Mutating a minibinder against an AsnC family regulator

The target, an AsnC family transcriptional regulator from Paracoccaceae: MHCVFVQFRCTPGKTYEVARAIYDREIVSELFSTSGDWDLIAKVYIPADEDVGHYLSENLFGVPDIVRTLTTMTFKAF

The starting minibinder, 83 residues long: GPEERAALVRRLAERVVAQILRDPDKRARAAKKKTLAERVRFLRNVVFELLEKNFPEARELTDEEAERVLELVAERIGELLAQ

The site centres on the target's strand residues S29, E30 and K43 to I46, bordered by loop residues M1, E26 to V28, P47 and F78 and helix residues Y23, D24, Y55 and N59. The binder meets it mainly with helix 3, while helix 2 and a loop reach toward the target's Y23, D24 and E26.

All structures and outcomes here come from a computer model, and none is measured in an experiment. Each variant is compared with the parent sequence, the best design up to that point. Mutations are always in the binder.

What does F42N do in helix 3? It makes the design far less likely to bind, by the model. The parent's F42 rests against the target's E26, and with asparagine the binder can no longer be placed reliably. A small polar amide probably cannot replace the broad surface of the ring.

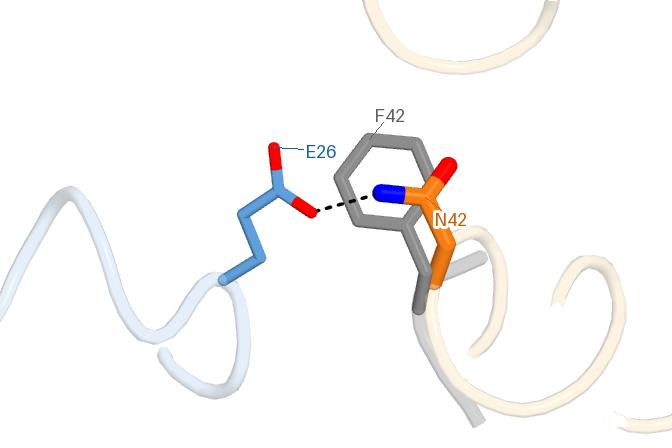
F42N beside the target's E26, with the old side chain in gray, the new one in orange and target residues in blue. Only one of the repeated predictions is pictured each time, with dashes for its possible hydrogen bonds; only those that persist from model to model count as bonds in the text.

How does E52A, also in helix 3, fare? It is predicted to be harmless, though no improvement, so the parent stays. The binder's E52 forms a salt bridge with the target's K43 and a hydrogen bond to its Y45, whereas alanine only grazes Y45. These polar contacts appear dispensable here.

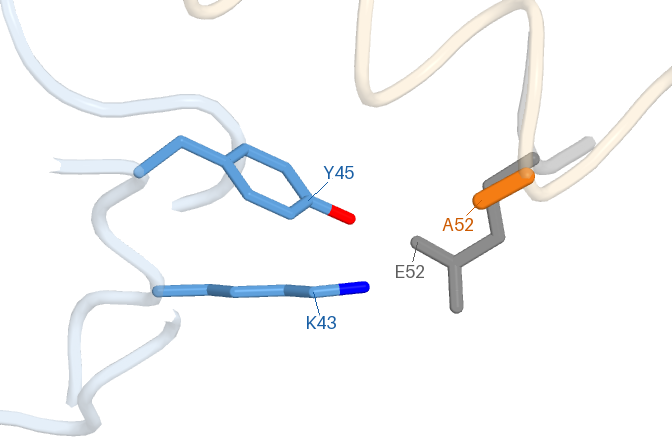
E52A with the target's K43 and Y45.

What follows from R41Q and E52H together in helix 3? The pair is predicted to be harmful. In the parent, R41 just brushes the target's E26 and E52 holds its K43 and Y45; the variant has no dependable bound structure. Since alanine is tolerated at 52, losing the acid is an unlikely explanation by itself. Either the added histidine or the loss of arginine could be responsible.

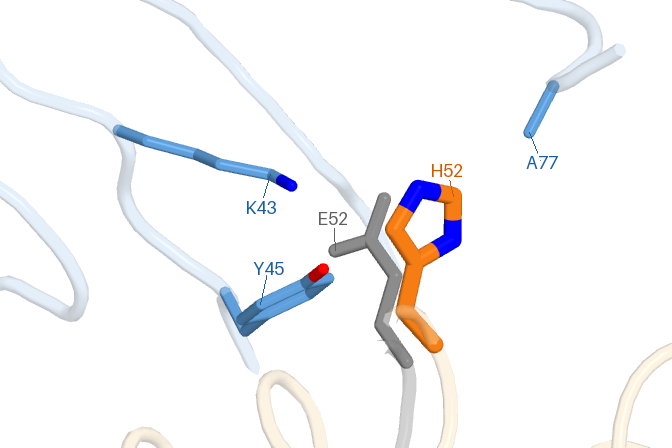
E52H with the target's K43, Y45 and A77.

What happens with F48Y in helix 3? The predicted chance of binding is about the same, and the parent is kept. Tyrosine lies against the target's M1 and Y45 just as phenylalanine does, although the binder's R44 loses touch with Y45. The hydroxyl brings no evident benefit.

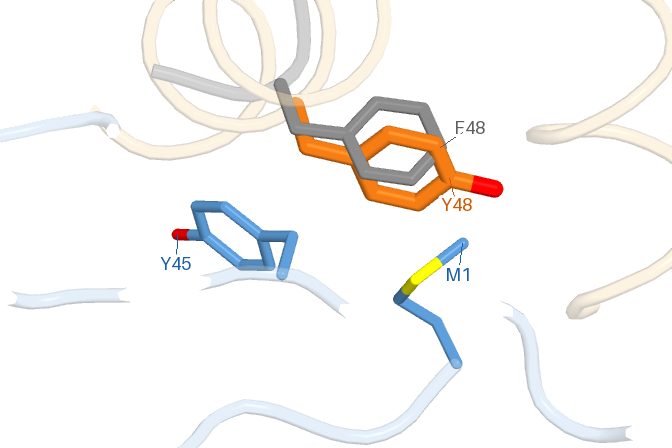
F48Y with the target's M1 and Y45.

And F48W? This too is predicted to be neutral and is not adopted. Tryptophan covers the same target residues, M1 and Y45, suggesting that this hydrophobic patch has room for a larger ring without rewarding it.

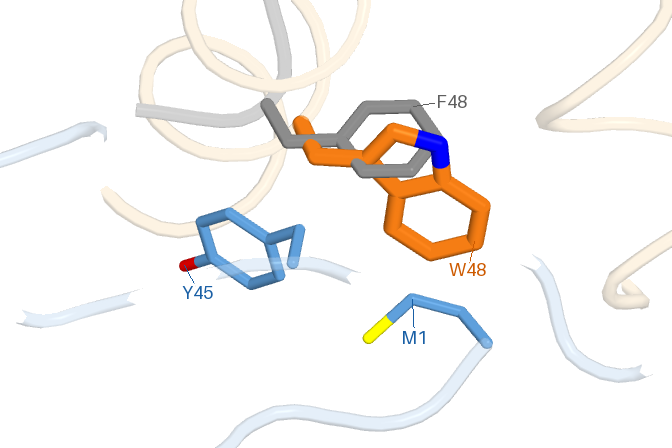
F48W with the target's M1 and Y45.

How does the design respond to D25E in helix 2 with K33R in the following loop? By the model, it becomes less likely to bind. The parent's D25 hydrogen-bonds to the target's Y23, and its K33 pairs with the target's E26. Both mutations preserve charge while altering reach or shape, yet the modelled placement turns uncertain, and the contacts do not show which is responsible.

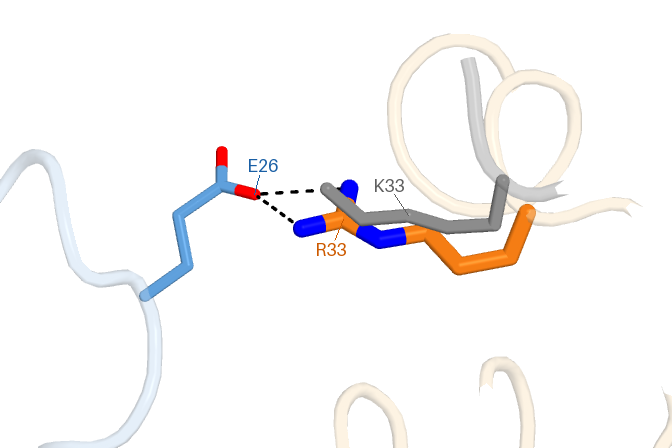
K33R beside the target's E26.

What is the effect of K26T in helix 2? Little change is predicted, so the parent stands. Lysine skims the target's Y23, and threonine makes no lasting contact. Elsewhere the binder's D25 loses its hydrogen bond to the target's Y23, and R29 its salt bridge to the target's D24. The binder's E49 trades contact with the target's E30 for a hydrogen bond to Y45. These shifts may cancel or simply matter little.

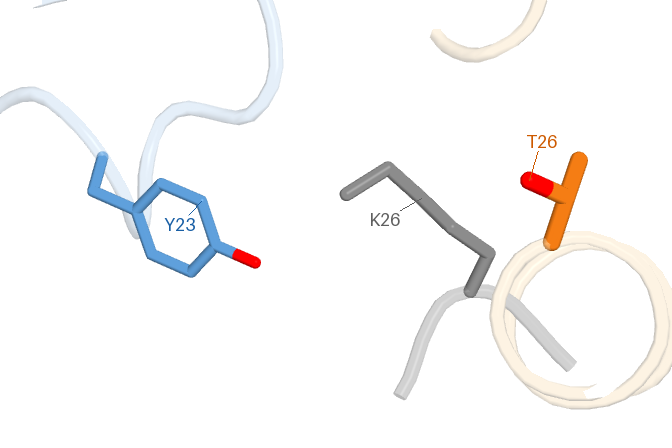
K26T beside the target's Y23.

What about R59M, in the loop after helix 3? It is predicted to be harmless but no better, and is left behind. Arginine only just reaches the target's F78, and methionine finds no regular partner, while the binder's L51 gains contact with the target's M1. Position 59 seems peripheral.

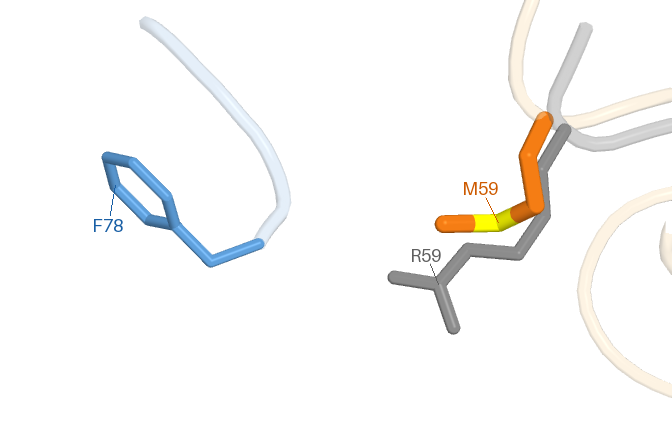
R59M beside the target's F78.

How do D25E and the helix 3 mutation E49A fare together? The model finds the design about as likely to bind, and the parent remains. The binder's E25 keeps the hydrogen bond to the target's Y23 and also leans against it. The parent's E49 touches the target's S29 and E30 and forms a salt bridge with K43, but puts its negative charge close to that of E30. Alanine removes both attraction and repulsion, and only brushes the target's S29 and Y45. This result casts suspicion on K33R in the earlier pair, though E49A could be masking a cost of D25E.

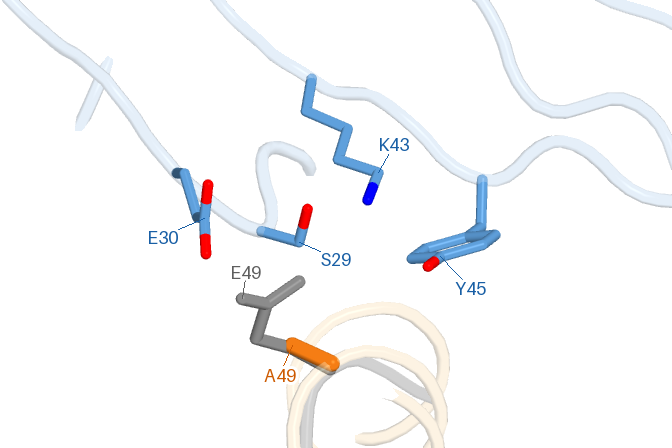
E49A with the target's S29, E30, K43 and Y45.

What does E49N do? The design is far more likely to bind, by the model, and becomes the parent sequence. Asparagine gives up the salt bridge to the target's K43 but stays against S29 and E30, without the like charge beside E30. Alanine also removed that charge, with no gain in its paired variant, so the likely advantage is relieving repulsion while retaining a polar side chain that fills the space.

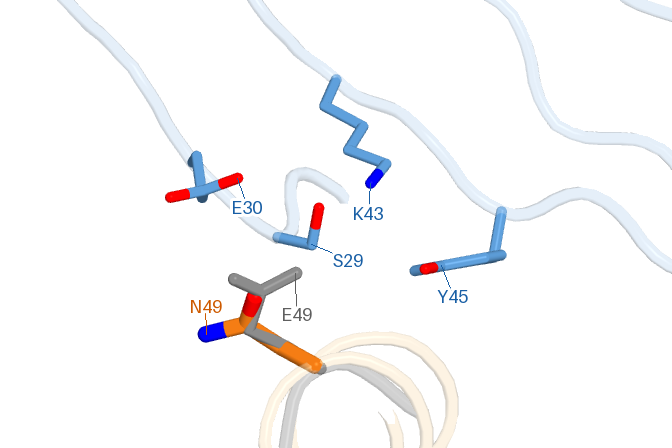
E49N with the target's S29, E30, K43 and Y45.

How does F42Y compare with this parent? It is predicted to make no real difference and is not kept. Tyrosine rests on the target's E26 as phenylalanine does. Set beside F42N, this suggests that the position needs a ring or similar bulk, with the hydroxyl optional.

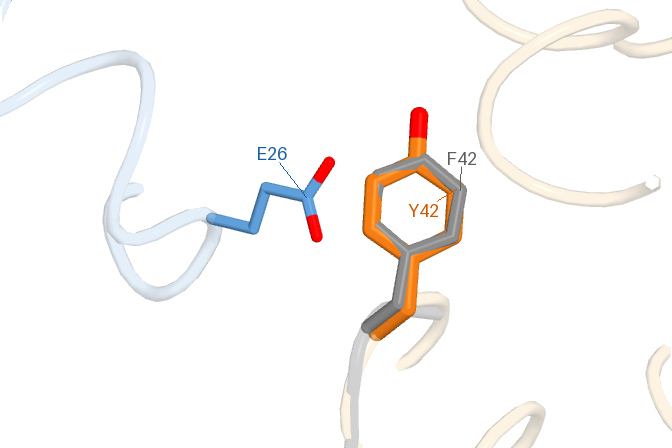
F42Y beside the target's E26.

What comes of R44Q with F48T, both in helix 3? Binding is predicted to become less likely. The parent's R44 stretches along the target's Y45, I46 and P47, whereas glutamine touches M1 instead. Threonine at 48 keeps the target's Y45 but loses M1. The binder's N45 also loses contact with the target's I27 and its hydrogen bond to the S29 backbone. The binder's N49 gains a hydrogen bond to the target's K43 and contact with Y45, evidently too little to compensate. Shorter side chains probably cover this surface less well, but the cost cannot be assigned to either mutation.

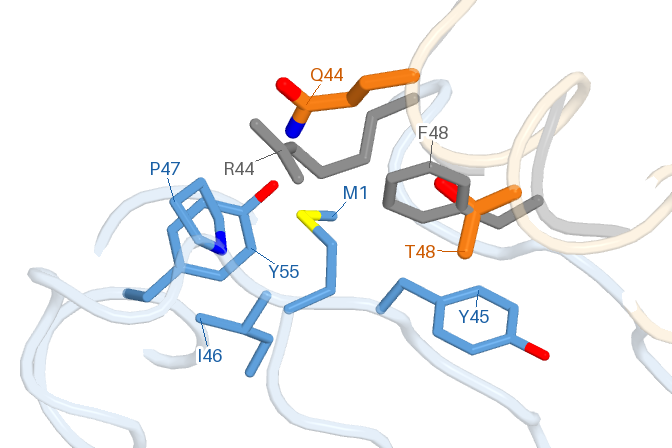
R44Q and F48T with the target's M1, Y45, I46, P47 and Y55.

What happens with F48I? The model rates it harmless, with no gain, so the parent is unchanged. Isoleucine keeps contact with the target's M1 and Y45, and the binder's E67 now meets M1 too. Position 48 apparently need not be aromatic.

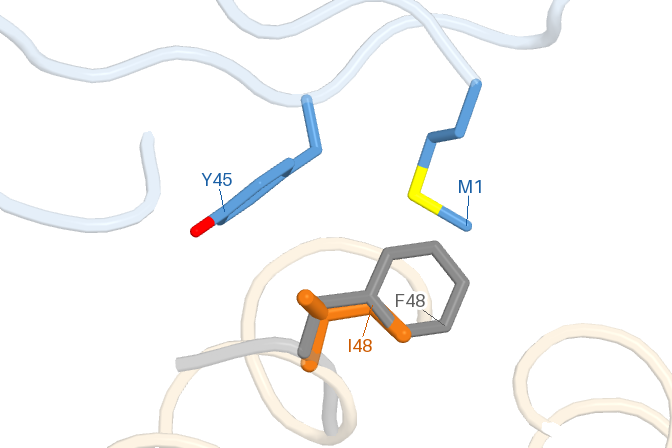
F48I with the target's M1 and Y45.

What do N49K and E52M do together? They are predicted to be very harmful. The parent's N49 sits against the target's S29 and E30, and its E52 engages K43 and Y45, but the variant has no trustworthy docked position. Lysine might seem a good partner for the target's E30. However, the pair adds a positive charge near the target's K43 while removing an acid that balances it, which is one possible cause.

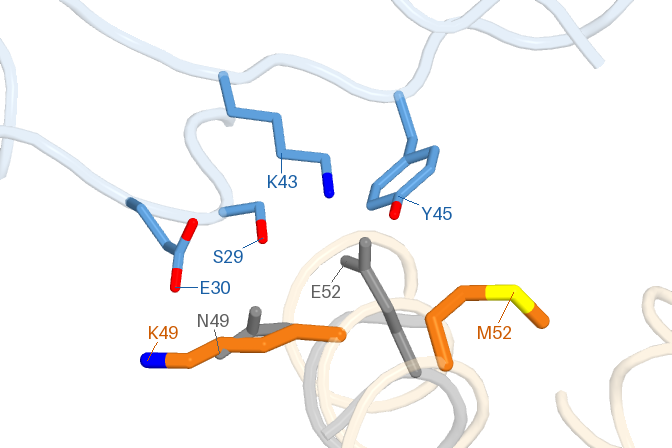
N49K and E52M with the target's S29, E30, K43 and Y45.

How does F48M with E52D turn out? The pair is predicted to be helpful, and both mutations enter the parent sequence. Methionine preserves contact with the target's M1 and Y45. The shorter aspartate keeps the salt bridge to the target's K43 but drops the hydrogen bond to Y45, and the binder's R44 gains contact with the target's M1. A flexible hydrophobic chain and a compact acid may fit more closely, though neither is tested alone.

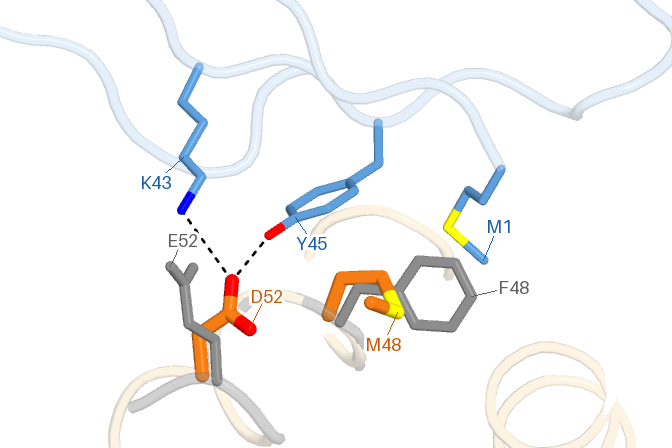
F48M and E52D with the target's M1, K43 and Y45.

What is the result of R41Y with N49L? The model makes this variant much less likely to bind. In the current parent, R41 hydrogen-bonds to the target's N59 and N49 lies against its S29; after mutation, no bound arrangement is convincing. Leucine may suit these polar surroundings poorly, or tyrosine may fail to replace arginine's long reach.

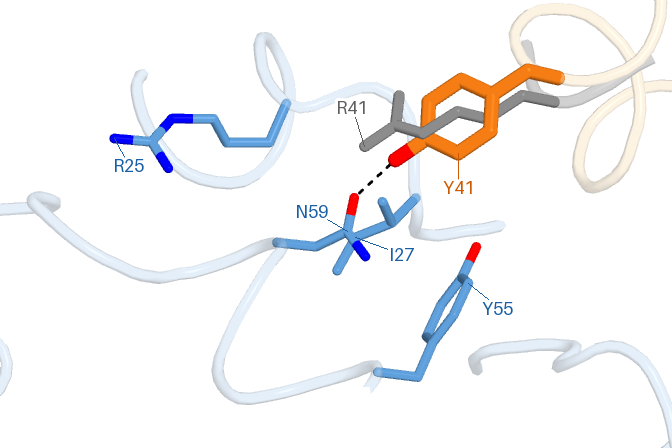
R41Y with the target's R25, I27, Y55 and N59.

What does K53H do in helix 3? It is predicted to help and is carried forward. Lysine's salt bridge with the target's E30 gives way to a histidine that both hydrogen-bonds to E30 and rests against it. The binder's N49 also gains a hydrogen bond to the backbone of the target's S29. A compact ring may seat this end of the helix better than a flexible lysine.

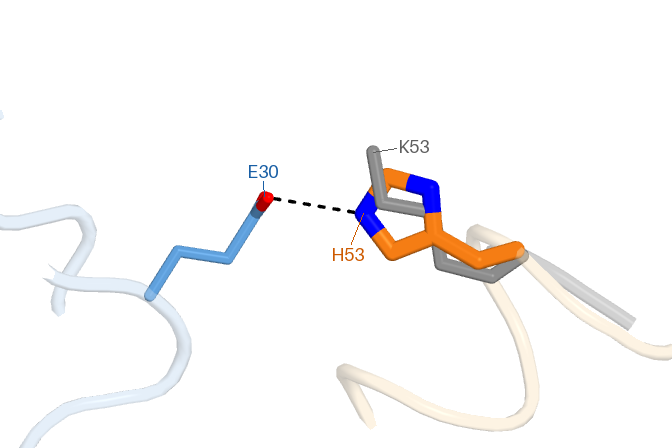
K53H beside the target's E30.

The best design overall carries F48M, E49N, E52D and K53H: GPEERAALVRRLAERVVAQILRDPDKRARAAKKKTLAERVRFLRNVVMNLLDHNFPEARELTDEEAERVLELVAERIGELLAQ

It is far more likely to bind than the start, by the model, and its interface is predicted with confidence. In this structure the binder's D52 also hydrogen-bonds to the target's Y45.

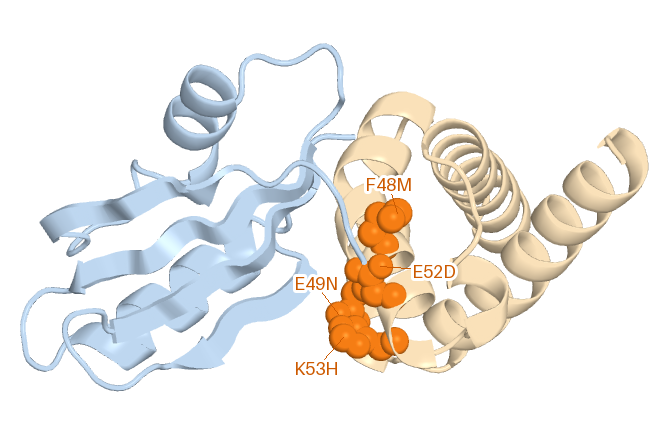
The final complex, with the target in pale blue, the binder in pale orange and side chains that differ from the start as orange spheres.

The predictions favor a binder whose helix 3 lies along the target's strands. Its N45, never mutated, hydrogen-bonds to the backbone of the target's I27, S29 and Y45. Around it, they favor an aromatic ring at 42 against the target's E26, a long arginine at 44 along the target's Y45 to P47, and a sizeable hydrophobic residue at 48 over the target's M1 and Y45. Facing the target's S29, E30 and K43, the preferred set is a neutral asparagine at 49, aspartate at 52 (gained together with M48) and histidine at 53. At the edge, the binder's R29 and K33 complement the target's acidic D24 and E26, while binder positions 26 and 59 seem tolerant.

The clearest things to avoid, by the model, are a small polar residue at 42 and glutamate at 49 beside the target's E30. Shortening 44 and 48 together, replacing R41 or K33, placing lysine or leucine at 49, and placing histidine or methionine at 52 also look risky, though that evidence comes only from paired mutations.